Fitting a helical minibinder to a Nex18 protein

A surface that mixes small nonpolar side chains with acidic and amide groups poses an awkward chemical problem. A binder has to cover the greasy parts without stripping water from polar groups it cannot then satisfy. Such is the site here, formed by helices and loops of the Nex18 symbiotically induced protein from Chitinophagaceae.

The target sequence is: MYLIPAKGNLVEVAQANPDFSYLVAAVLRASTGATNIAGVLTSAGPFTLFAPTNSAFIDAGFATIDDINAADPDVLAAILTYHVVAGRVFSSDLTNDATPATANGQTVTIGISGSGATVKGMANATASNITAANIMARNGVVHVIDKVLLPQ

The starting binder, 63 residues long, is: SLIRRFMKFFQKFIREYKEEGGSRSPEEMEREFRRYLEREGDFSEEEREMFMNKGRSIMRMMQ

Predicted complex (target, then binder):
């Protein structure tokens, strides 16, 4: 039996991947406000993080890192906590139409089909594709998604 | 895109609202966001309602 060793906590895993540079900037910016998101994501957890790519942030209205650094930190925190689910939820644990609760209290909707897995925020017009799953962190799991999740 | 327009517009509102010392009350923020949408309005009524719905959600979560 072989296990892939975790490389770090959720923030460190995100920092190691250049396609999460917008996400890392958003976590750091959000943490300057009322909610210490970086502290949450580095705590014991465990957590599941639906991690949007840089292109997902651009599509959501953050054209550059400077736009993220200028964003209201509490707006970013509201969005980011919608991407966090308590516990380690591996892709094999996901079932079609499941509605797990996020750290902000609202749910997301899981889609499972022959063409892949999706996660949909309540205010998104279309589901976000899970483009890579089960990236291990010491305190959780990361699933890469191609749209920023928006709550209702 | 509509989401990009919403996000840039909403961020401008939040910045100005906080600079003017607006209360943290979600009810007041929502009321002032609706007035802001009407005042700045190059939006159709449908666009304003869509922006209002998205903004309301985020403002409630900022508490």
């Amino acid at each position: 039996m072989y296990l892939i060793p975790a490389k770090g906590n959720l923030v460190e895993v995100a920092q190691a991947n250049p396609d999460f540079s917008y996400l890392v900037a958003a976590v750091l910016r959000a943490s300057t406000g009322a909610t210490n998101i970086a502290g949450v994501l580095t705590s014991a957890g465990p957590f599941t993080l639906f991690a949007p790519t840089n292109s997902a942030f651009i599509d959501a209205g953050f054209a550059t890192i400077d736009d993220i650094n200028a964003a209201d930190p509490d707006v970013l925190a509201a969005i980011l906590t919608y991407h966090v689910v308590a516990g380690r939820v591996f892709s094999s644990d996901l079932t079609n139409d499941a509605t797990p609760a996020t750290a902000n209290g609202q749910t997301v909707t899981i889609g499972i089909s022959g063409s892949g897995a999706t996660v949909k925020g309540m205010a998104n017009a279309t589901a976000s594709n899970i483009t890579a799953a089960n990236i291990m962190a010491r305190n959780g799991v990361v699933h890469v998604i191609d749209k920023v999740l928006l709550p209702q | 895109s509509l989401i990009r327009r919403f996000m840039k517009f909403f961020q401008k509102f939040i910045r100005e609202y906080k600079e003017e010392g607006g209360s943290r009350s979600p009810e007041e923020m929502e009321r002032e966001f609706r007035r802001y949408l009407e005042r700045e309005g190059d939006f159709s009524e449908e666009e304003r309602e869509m922006f209002m719905n998205k903004g309301r959600s985020i403002m409630r979560m900022m508490q």

None of these binders has been made or assayed, so every structure and binding effect is a prediction. Each design is compared with the baseline, the best binder so far. Mutations are always in the binder, and target residues are identified as such. The starting binder has no reliably predicted position on the target.

The first design carries M7Y+K18H+S57L, and the modelled interaction gets weaker. Positions 7 and 18 lie in helix 1, and 57 in helix 3. Neither this binder nor its parent docks convincingly, so there are no trustworthy contacts to explain the loss.

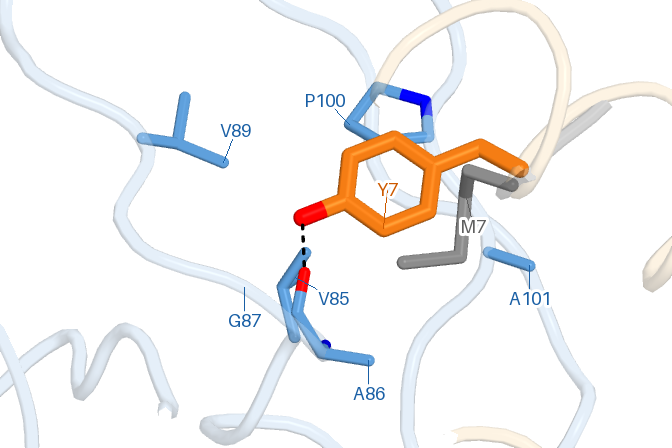
M7Y near target V85, A86, G87 and V89, with the old binder laid onto the new pose; old side chains are gray, new ones orange and target residues blue. Only one of the repeated predictions is pictured each time, with dashes for its possible hydrogen bonds; the description keeps to bonds found in a majority of the models.

With K8T+F10Y+S57D, the modelled interaction also weakens. Helix 1 loses a positive charge and gains hydroxyl groups, while helix 3 acquires an acid. The placement remains uncertain, and the cost cannot be assigned to any one mutation.

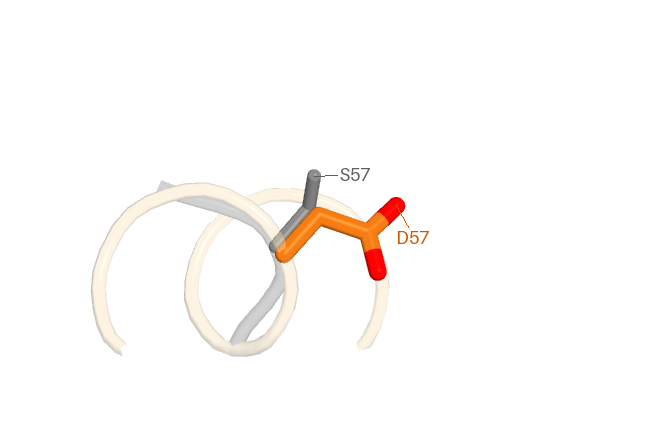
S57D, with the old binder laid onto the new pose and no target residue near enough to draw.

M62H alone gives a weaker modelled interaction. A flexible, nonpolar side chain near the end of helix 3 becomes a polar ring. Hydrophobicity may matter here, but without a dependable pose that is only a guess.

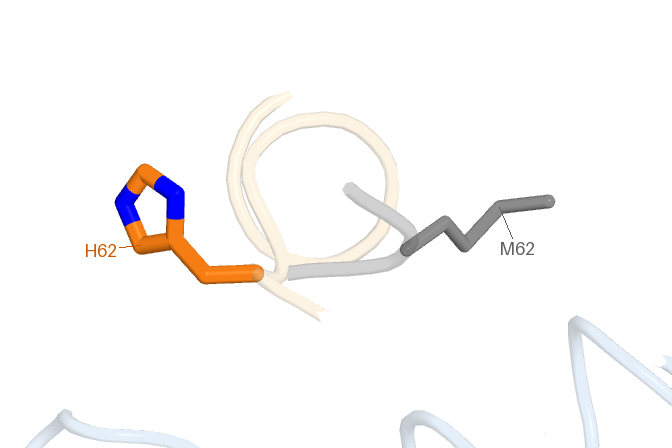
M62H, with the old binder laid onto the new pose and no target residue close by.

K54I makes the modelled interaction much stronger. The binder now settles into a defined position, with I54 of helix 3 resting against A123 in a target loop. Lysine is costly to take out of water, whereas isoleucine suits the methyl group of an alanine. Removing that charge plausibly lets the surrounding faces of helices 1 and 3 lie against the target as well. This design becomes the baseline.

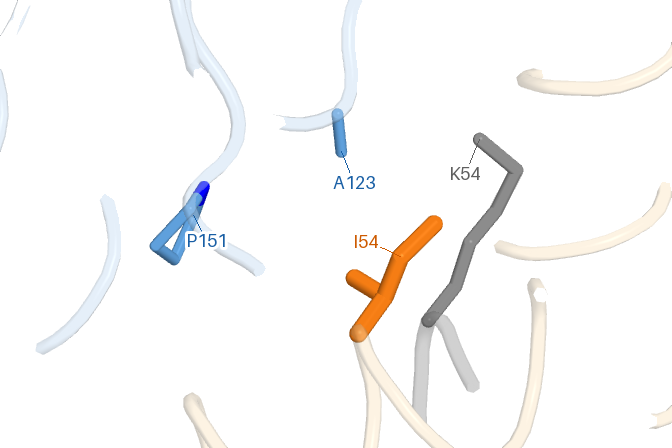
K54I beside target A123 and P151.

R5L strengthens the modelled interaction. Neither arginine nor leucine at this helix 1 position keeps a steady contact with the target, so the interface does not explain the gain. An effect on the binder's own fold is possible. The baseline now carries R5L+K54I.

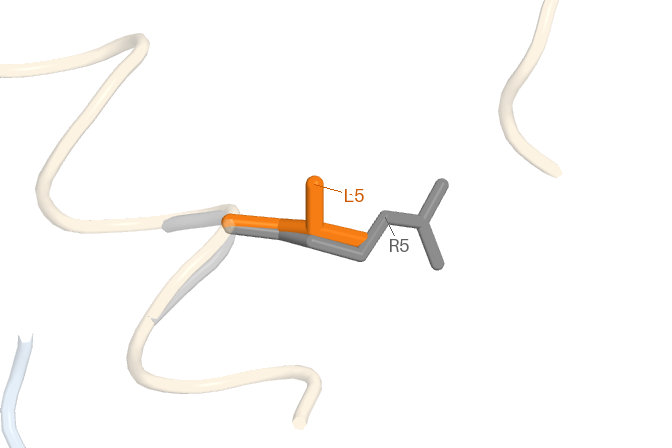
R5L, with no target residue within drawing range.

Under S1Y+K18H+N53Q, the modelled interaction becomes much weaker. In the baseline, S1 grazes target D59, N53 lies against target Q152, and K18 forms salt bridges with target D72 and D74. The variant has no reliable pose. Histidine is shorter than lysine and mostly neutral, making it a poor partner for those acids, though the other mutations may share the blame.

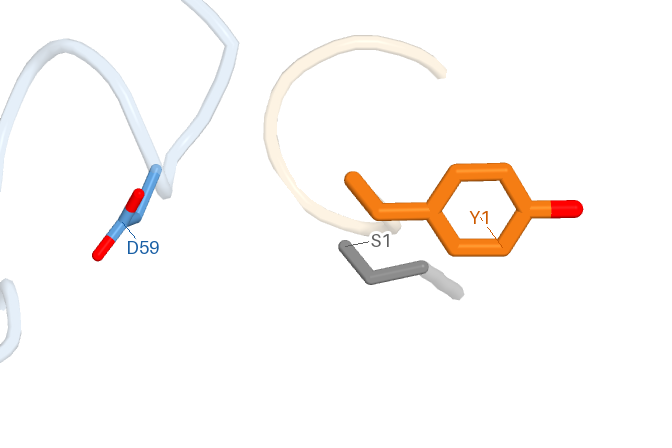
S1Y beside target D59.

I58E sharply weakens the modelled interaction. The binder's I58, in helix 3, sits against V75 and I79 on a target helix, and with glutamate there the docking becomes uncertain. The likely reason is that a carboxylate would have to shed water next to hydrocarbon, with no compensating partner.

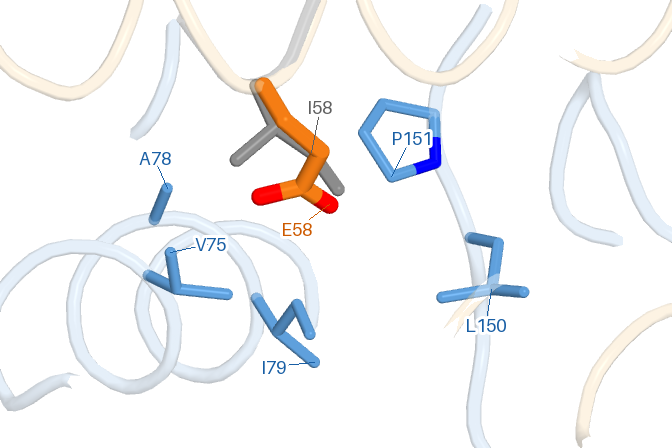
I58E near target V75, A78, I79 and L150, with the variant laid onto the earlier design's pose.

For R4L, the modelled interaction is weaker. R4, near the start of helix 1, forms a salt bridge with target D59, hydrogen-bonds to its backbone, and lies against target D59 and G61. Leucine merely brushes the target's stretch from I58 to G61. It offers neither charge nor a side-chain hydrogen bond donor, which probably accounts for the loss.

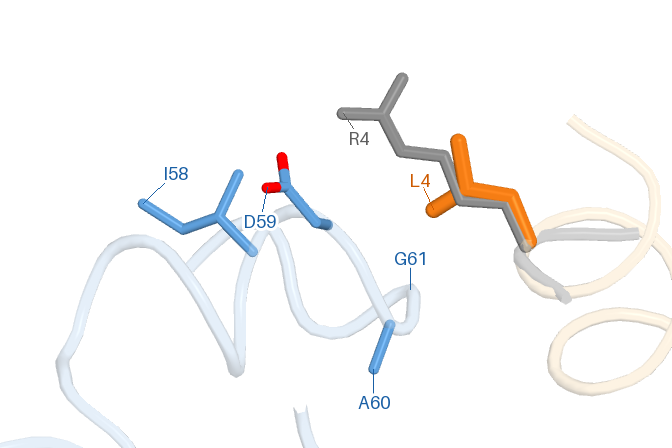
R4L beside target I58, D59, A60 and G61.

The combination S1Y+I3M+N53S leaves the modelled interaction far weaker. Y1 loses the serine's light touch on target D59. I3 lies against target A60 and L150, of which methionine retains only L150, while S53 still meets target Q152. These modest changes do not readily explain so large a drop, and no mutation can be singled out.

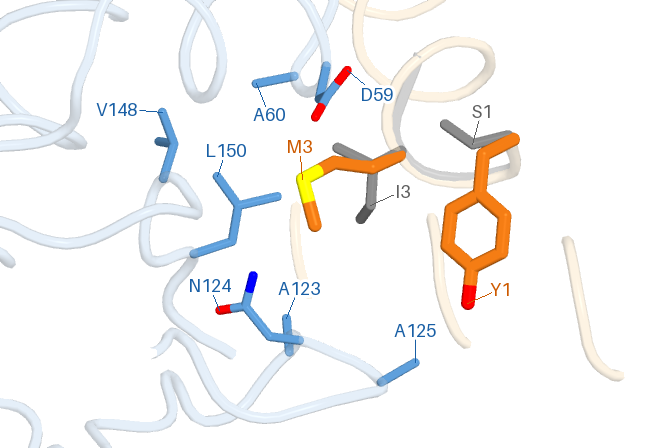
I3M and S1Y with target D59, A60, N124 and L150 among the neighbours.

With I14K, the modelled interaction weakens greatly. I14 in helix 1 rests on target D72 and V75, and the lysine variant cannot be placed with confidence. A positive charge might seem attractive so near an aspartate, but this position appears to need nonpolar packing more than another ion pair.

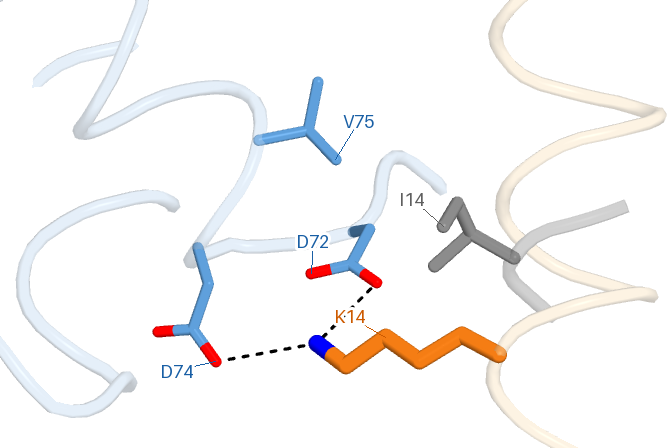
I14K near target D72, D74 and V75.

I14L likewise makes the modelled interaction much weaker. Leucine only skims target D72 and V75, and the binder's K18 loses its salt bridge to target D74. Hydrophobicity alone is therefore not enough. Isoleucine branches closer to the backbone, and that shape seems to seat this part of the helix in a way that neither leucine nor lysine can.

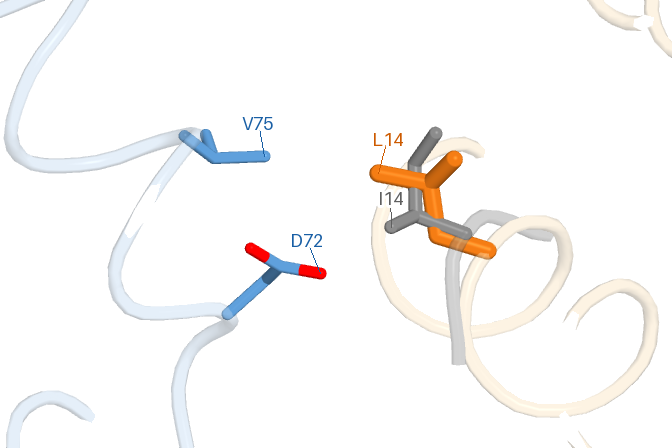
I14L beside target D72 and V75.

R4F+F10W+I54T produces a far weaker modelled interaction. It replaces the arginine paired with target D59, enlarges the ring lying on target V75, and puts a smaller, polar side chain where isoleucine meets target A123. No dependable pose survives. Each change is a plausible liability, and this design cannot separate them.

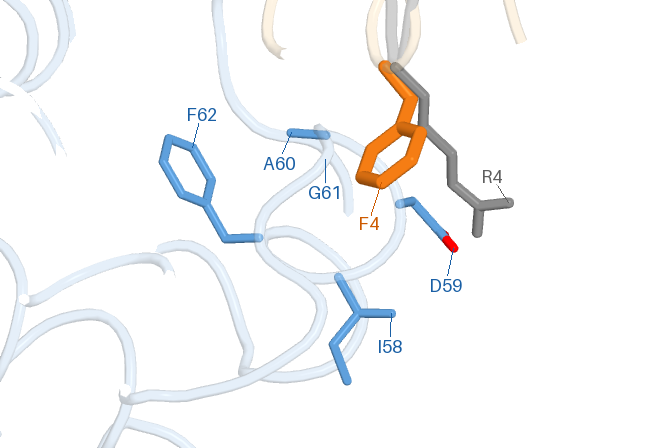
R4F near target D59, A60, G61 and F62, with the variant laid onto the earlier design's pose.

F10I on its own weakens the modelled interaction. The phenylalanine in helix 1 reaches target V75, whereas isoleucine makes no lasting contact. Both are nonpolar, so the loss probably reflects the reach and flat face of the ring.

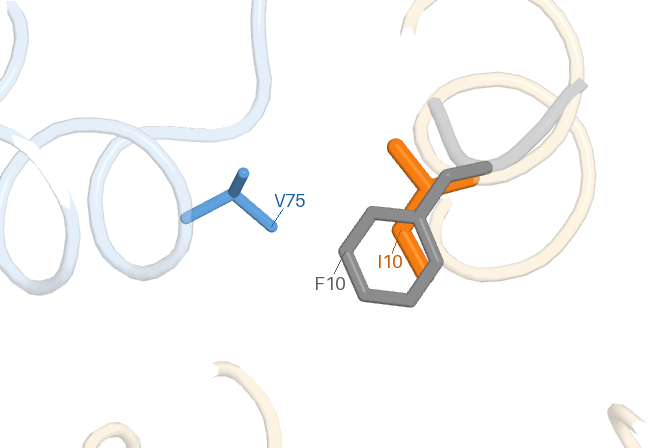
F10I beside target V75.

After I3E+E27R+S57A, the modelled interaction is essentially unchanged. E3 gives up the isoleucine's contact with target A60, keeps L150, and hydrogen-bonds to target N124 and the backbone of A125. A57 stays against target P151 and Q152 but lacks the serine's hydrogen bond to target Q106. Position 27, in helix 2, has no steady contact either way. Gains and losses may cancel, and the baseline stays as it is.

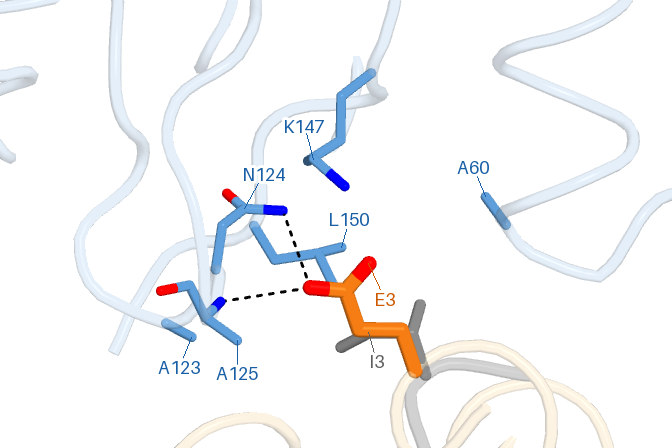
I3E among target A60, N124, A125, K147 and L150.

K18P greatly weakens the modelled interaction. The lysine's salt bridges to target D72 and D74 are no longer possible, and the pose becomes unreliable. Proline also lacks the backbone amide hydrogen that a helix needs, so distortion of helix 1 may add to the lost charge.

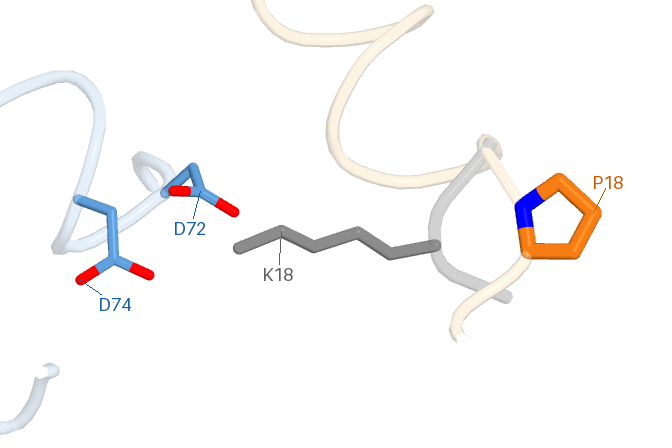
K18P near target D72 and D74, with the variant laid onto the earlier design's pose.

With S1Y+R4Y+I54Q, the modelled interaction is much weaker. Y1 has no steady partner, and Y4 lies on target G61 without the arginine's bonds to D59. Q54 leaves target A123, meeting L150 and hydrogen-bonding to the backbone of P151. Nearby, the binder's N53 loses target Q152, while S57 loses target Q106 and P151 and bonds to the Q152 backbone. Helix 3 appears to shift, and its new hydrogen bonds evidently do not offset the combined losses.

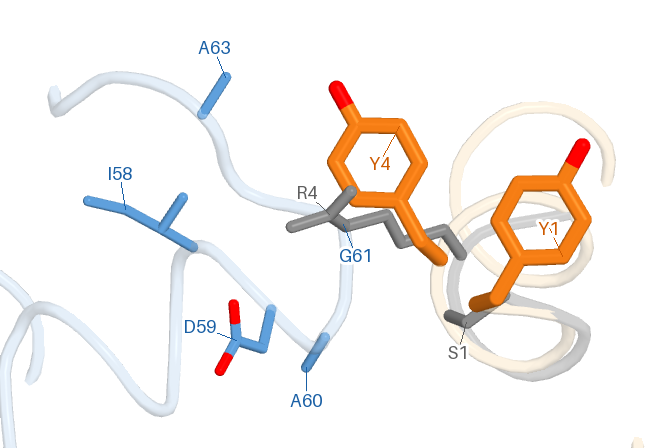
R4Y and S1Y near target I58, D59, A60 and G61.

Q11N leaves the modelled interaction about the same. Q11 in helix 1 lies against target A71 and hydrogen-bonds to the backbone of D72, while the shorter asparagine only grazes target F62, A71 and V75. The binder's R4 also loses its packing and backbone hydrogen bond with target D59. The contacts would suggest a decline, so the glutamine's hydrogen bond may be worth little. The mutation is not kept.

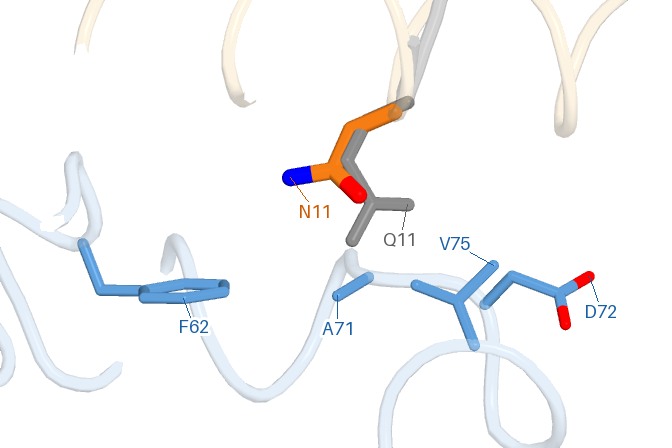
Q11N among target F62, A71, D72 and V75.

I54K+I58M+M61F makes the modelled interaction far weaker. All three mutations fall in helix 3, where I54 meets target A123, I58 meets target V75 and I79, and M61 fits among target A78, N104, Q106 and P151. The variant has no convincing placement. Restoring lysine reverses the earlier large gain and could be enough by itself, so this says little about M58 or F61.

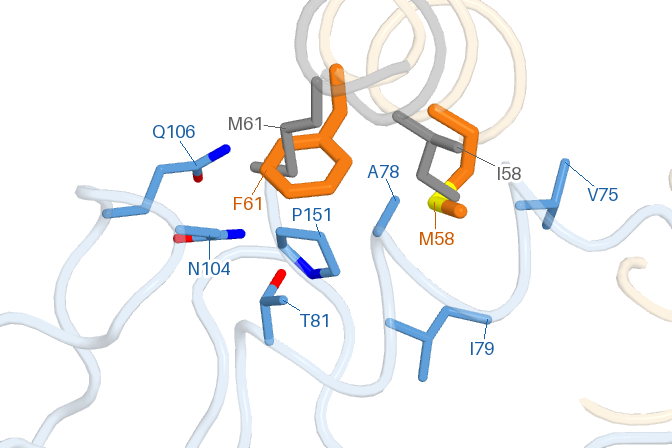
M61F and I58M near target V75, A78, I79, N104, Q106 and P151.

With I3E+Q11L+R35K, the modelled interaction gets stronger. E3 again trades target A60 for hydrogen bonds to N124 and the A125 backbone, keeps L150, and this time forms a salt bridge with target K147. L11 exchanges the glutamine's hydrogen bond for packing against target F62, A71 and V75, a nonpolar cluster well suited to leucine. Position 35 in helix 2 has no steady target contact before or after. Elsewhere, the binder's R4 gains contact with target A60 and S57 loses target P151. Both E3 and L11 look useful, but neither is tested alone, so the gain belongs to the set. All three mutations enter the baseline.

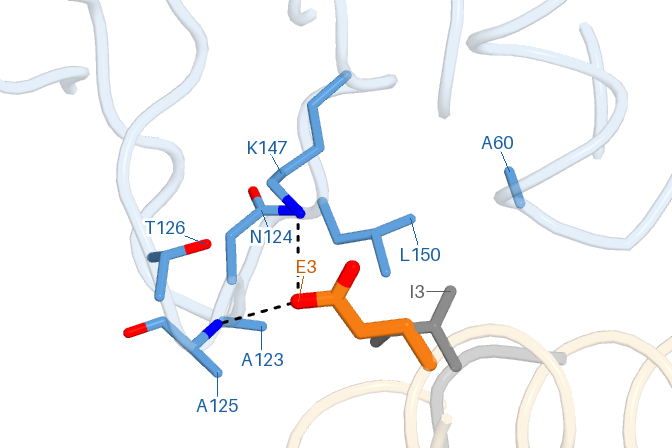
I3E among target A60, N124, A125, K147 and L150.

That design is the best of the run, differing from the start by I3E+R5L+Q11L+R35K+K54I. Its modelled interaction is far stronger than the starting binder's, and its interface is predicted with confidence.

Its sequence is: SLERLFMKFFLKFIREYKEEGGSRSPEEMEREFRKYLEREGDFSEEEREMFMNIGRSIMRMMQ

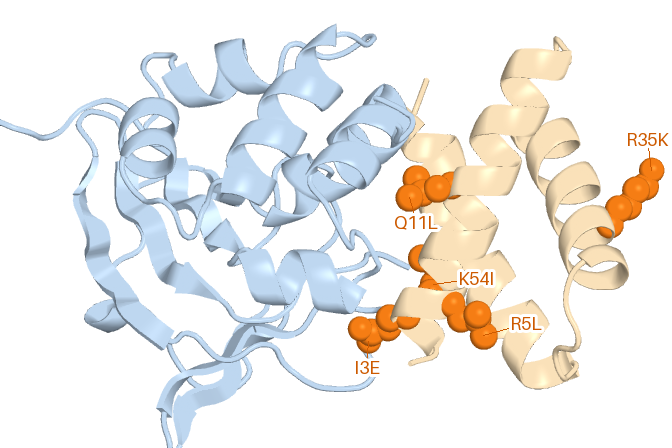
The whole final complex, with the target pale blue, the binder pale orange and side chains that differ from the start as orange spheres.

For this target, the predictions favor a nonpolar face shared between helices 1 and 3. The binder's M7, F10, L11, I14, I58 and M62 gather over target F62, V75 and I79, with M61 alongside at target A78 and P151 and I54 on target A123. Shape counts as well as hydrophobicity: phenylalanine is preferred to isoleucine at 10, and isoleucine to leucine at 14. The roles of the methionines rest mainly on their modelled contacts. Leucine at 5 is also favored, although it makes no steady contact.

Around that face, the predictions favor charges matched to the target: R4 for target D59, K18 for target D72 and D74, and, less certainly, E3 for target K147 and N124. N53 and S57 add contacts with target Q152, and S57 with Q106, though their individual value is unsettled. The things to avoid are charge at binder positions 14, 54 and 58, loss of the basic side chain at 4 or 18, and proline at 18. Even a conservative swap in the nonpolar face can cost much of the predicted binding.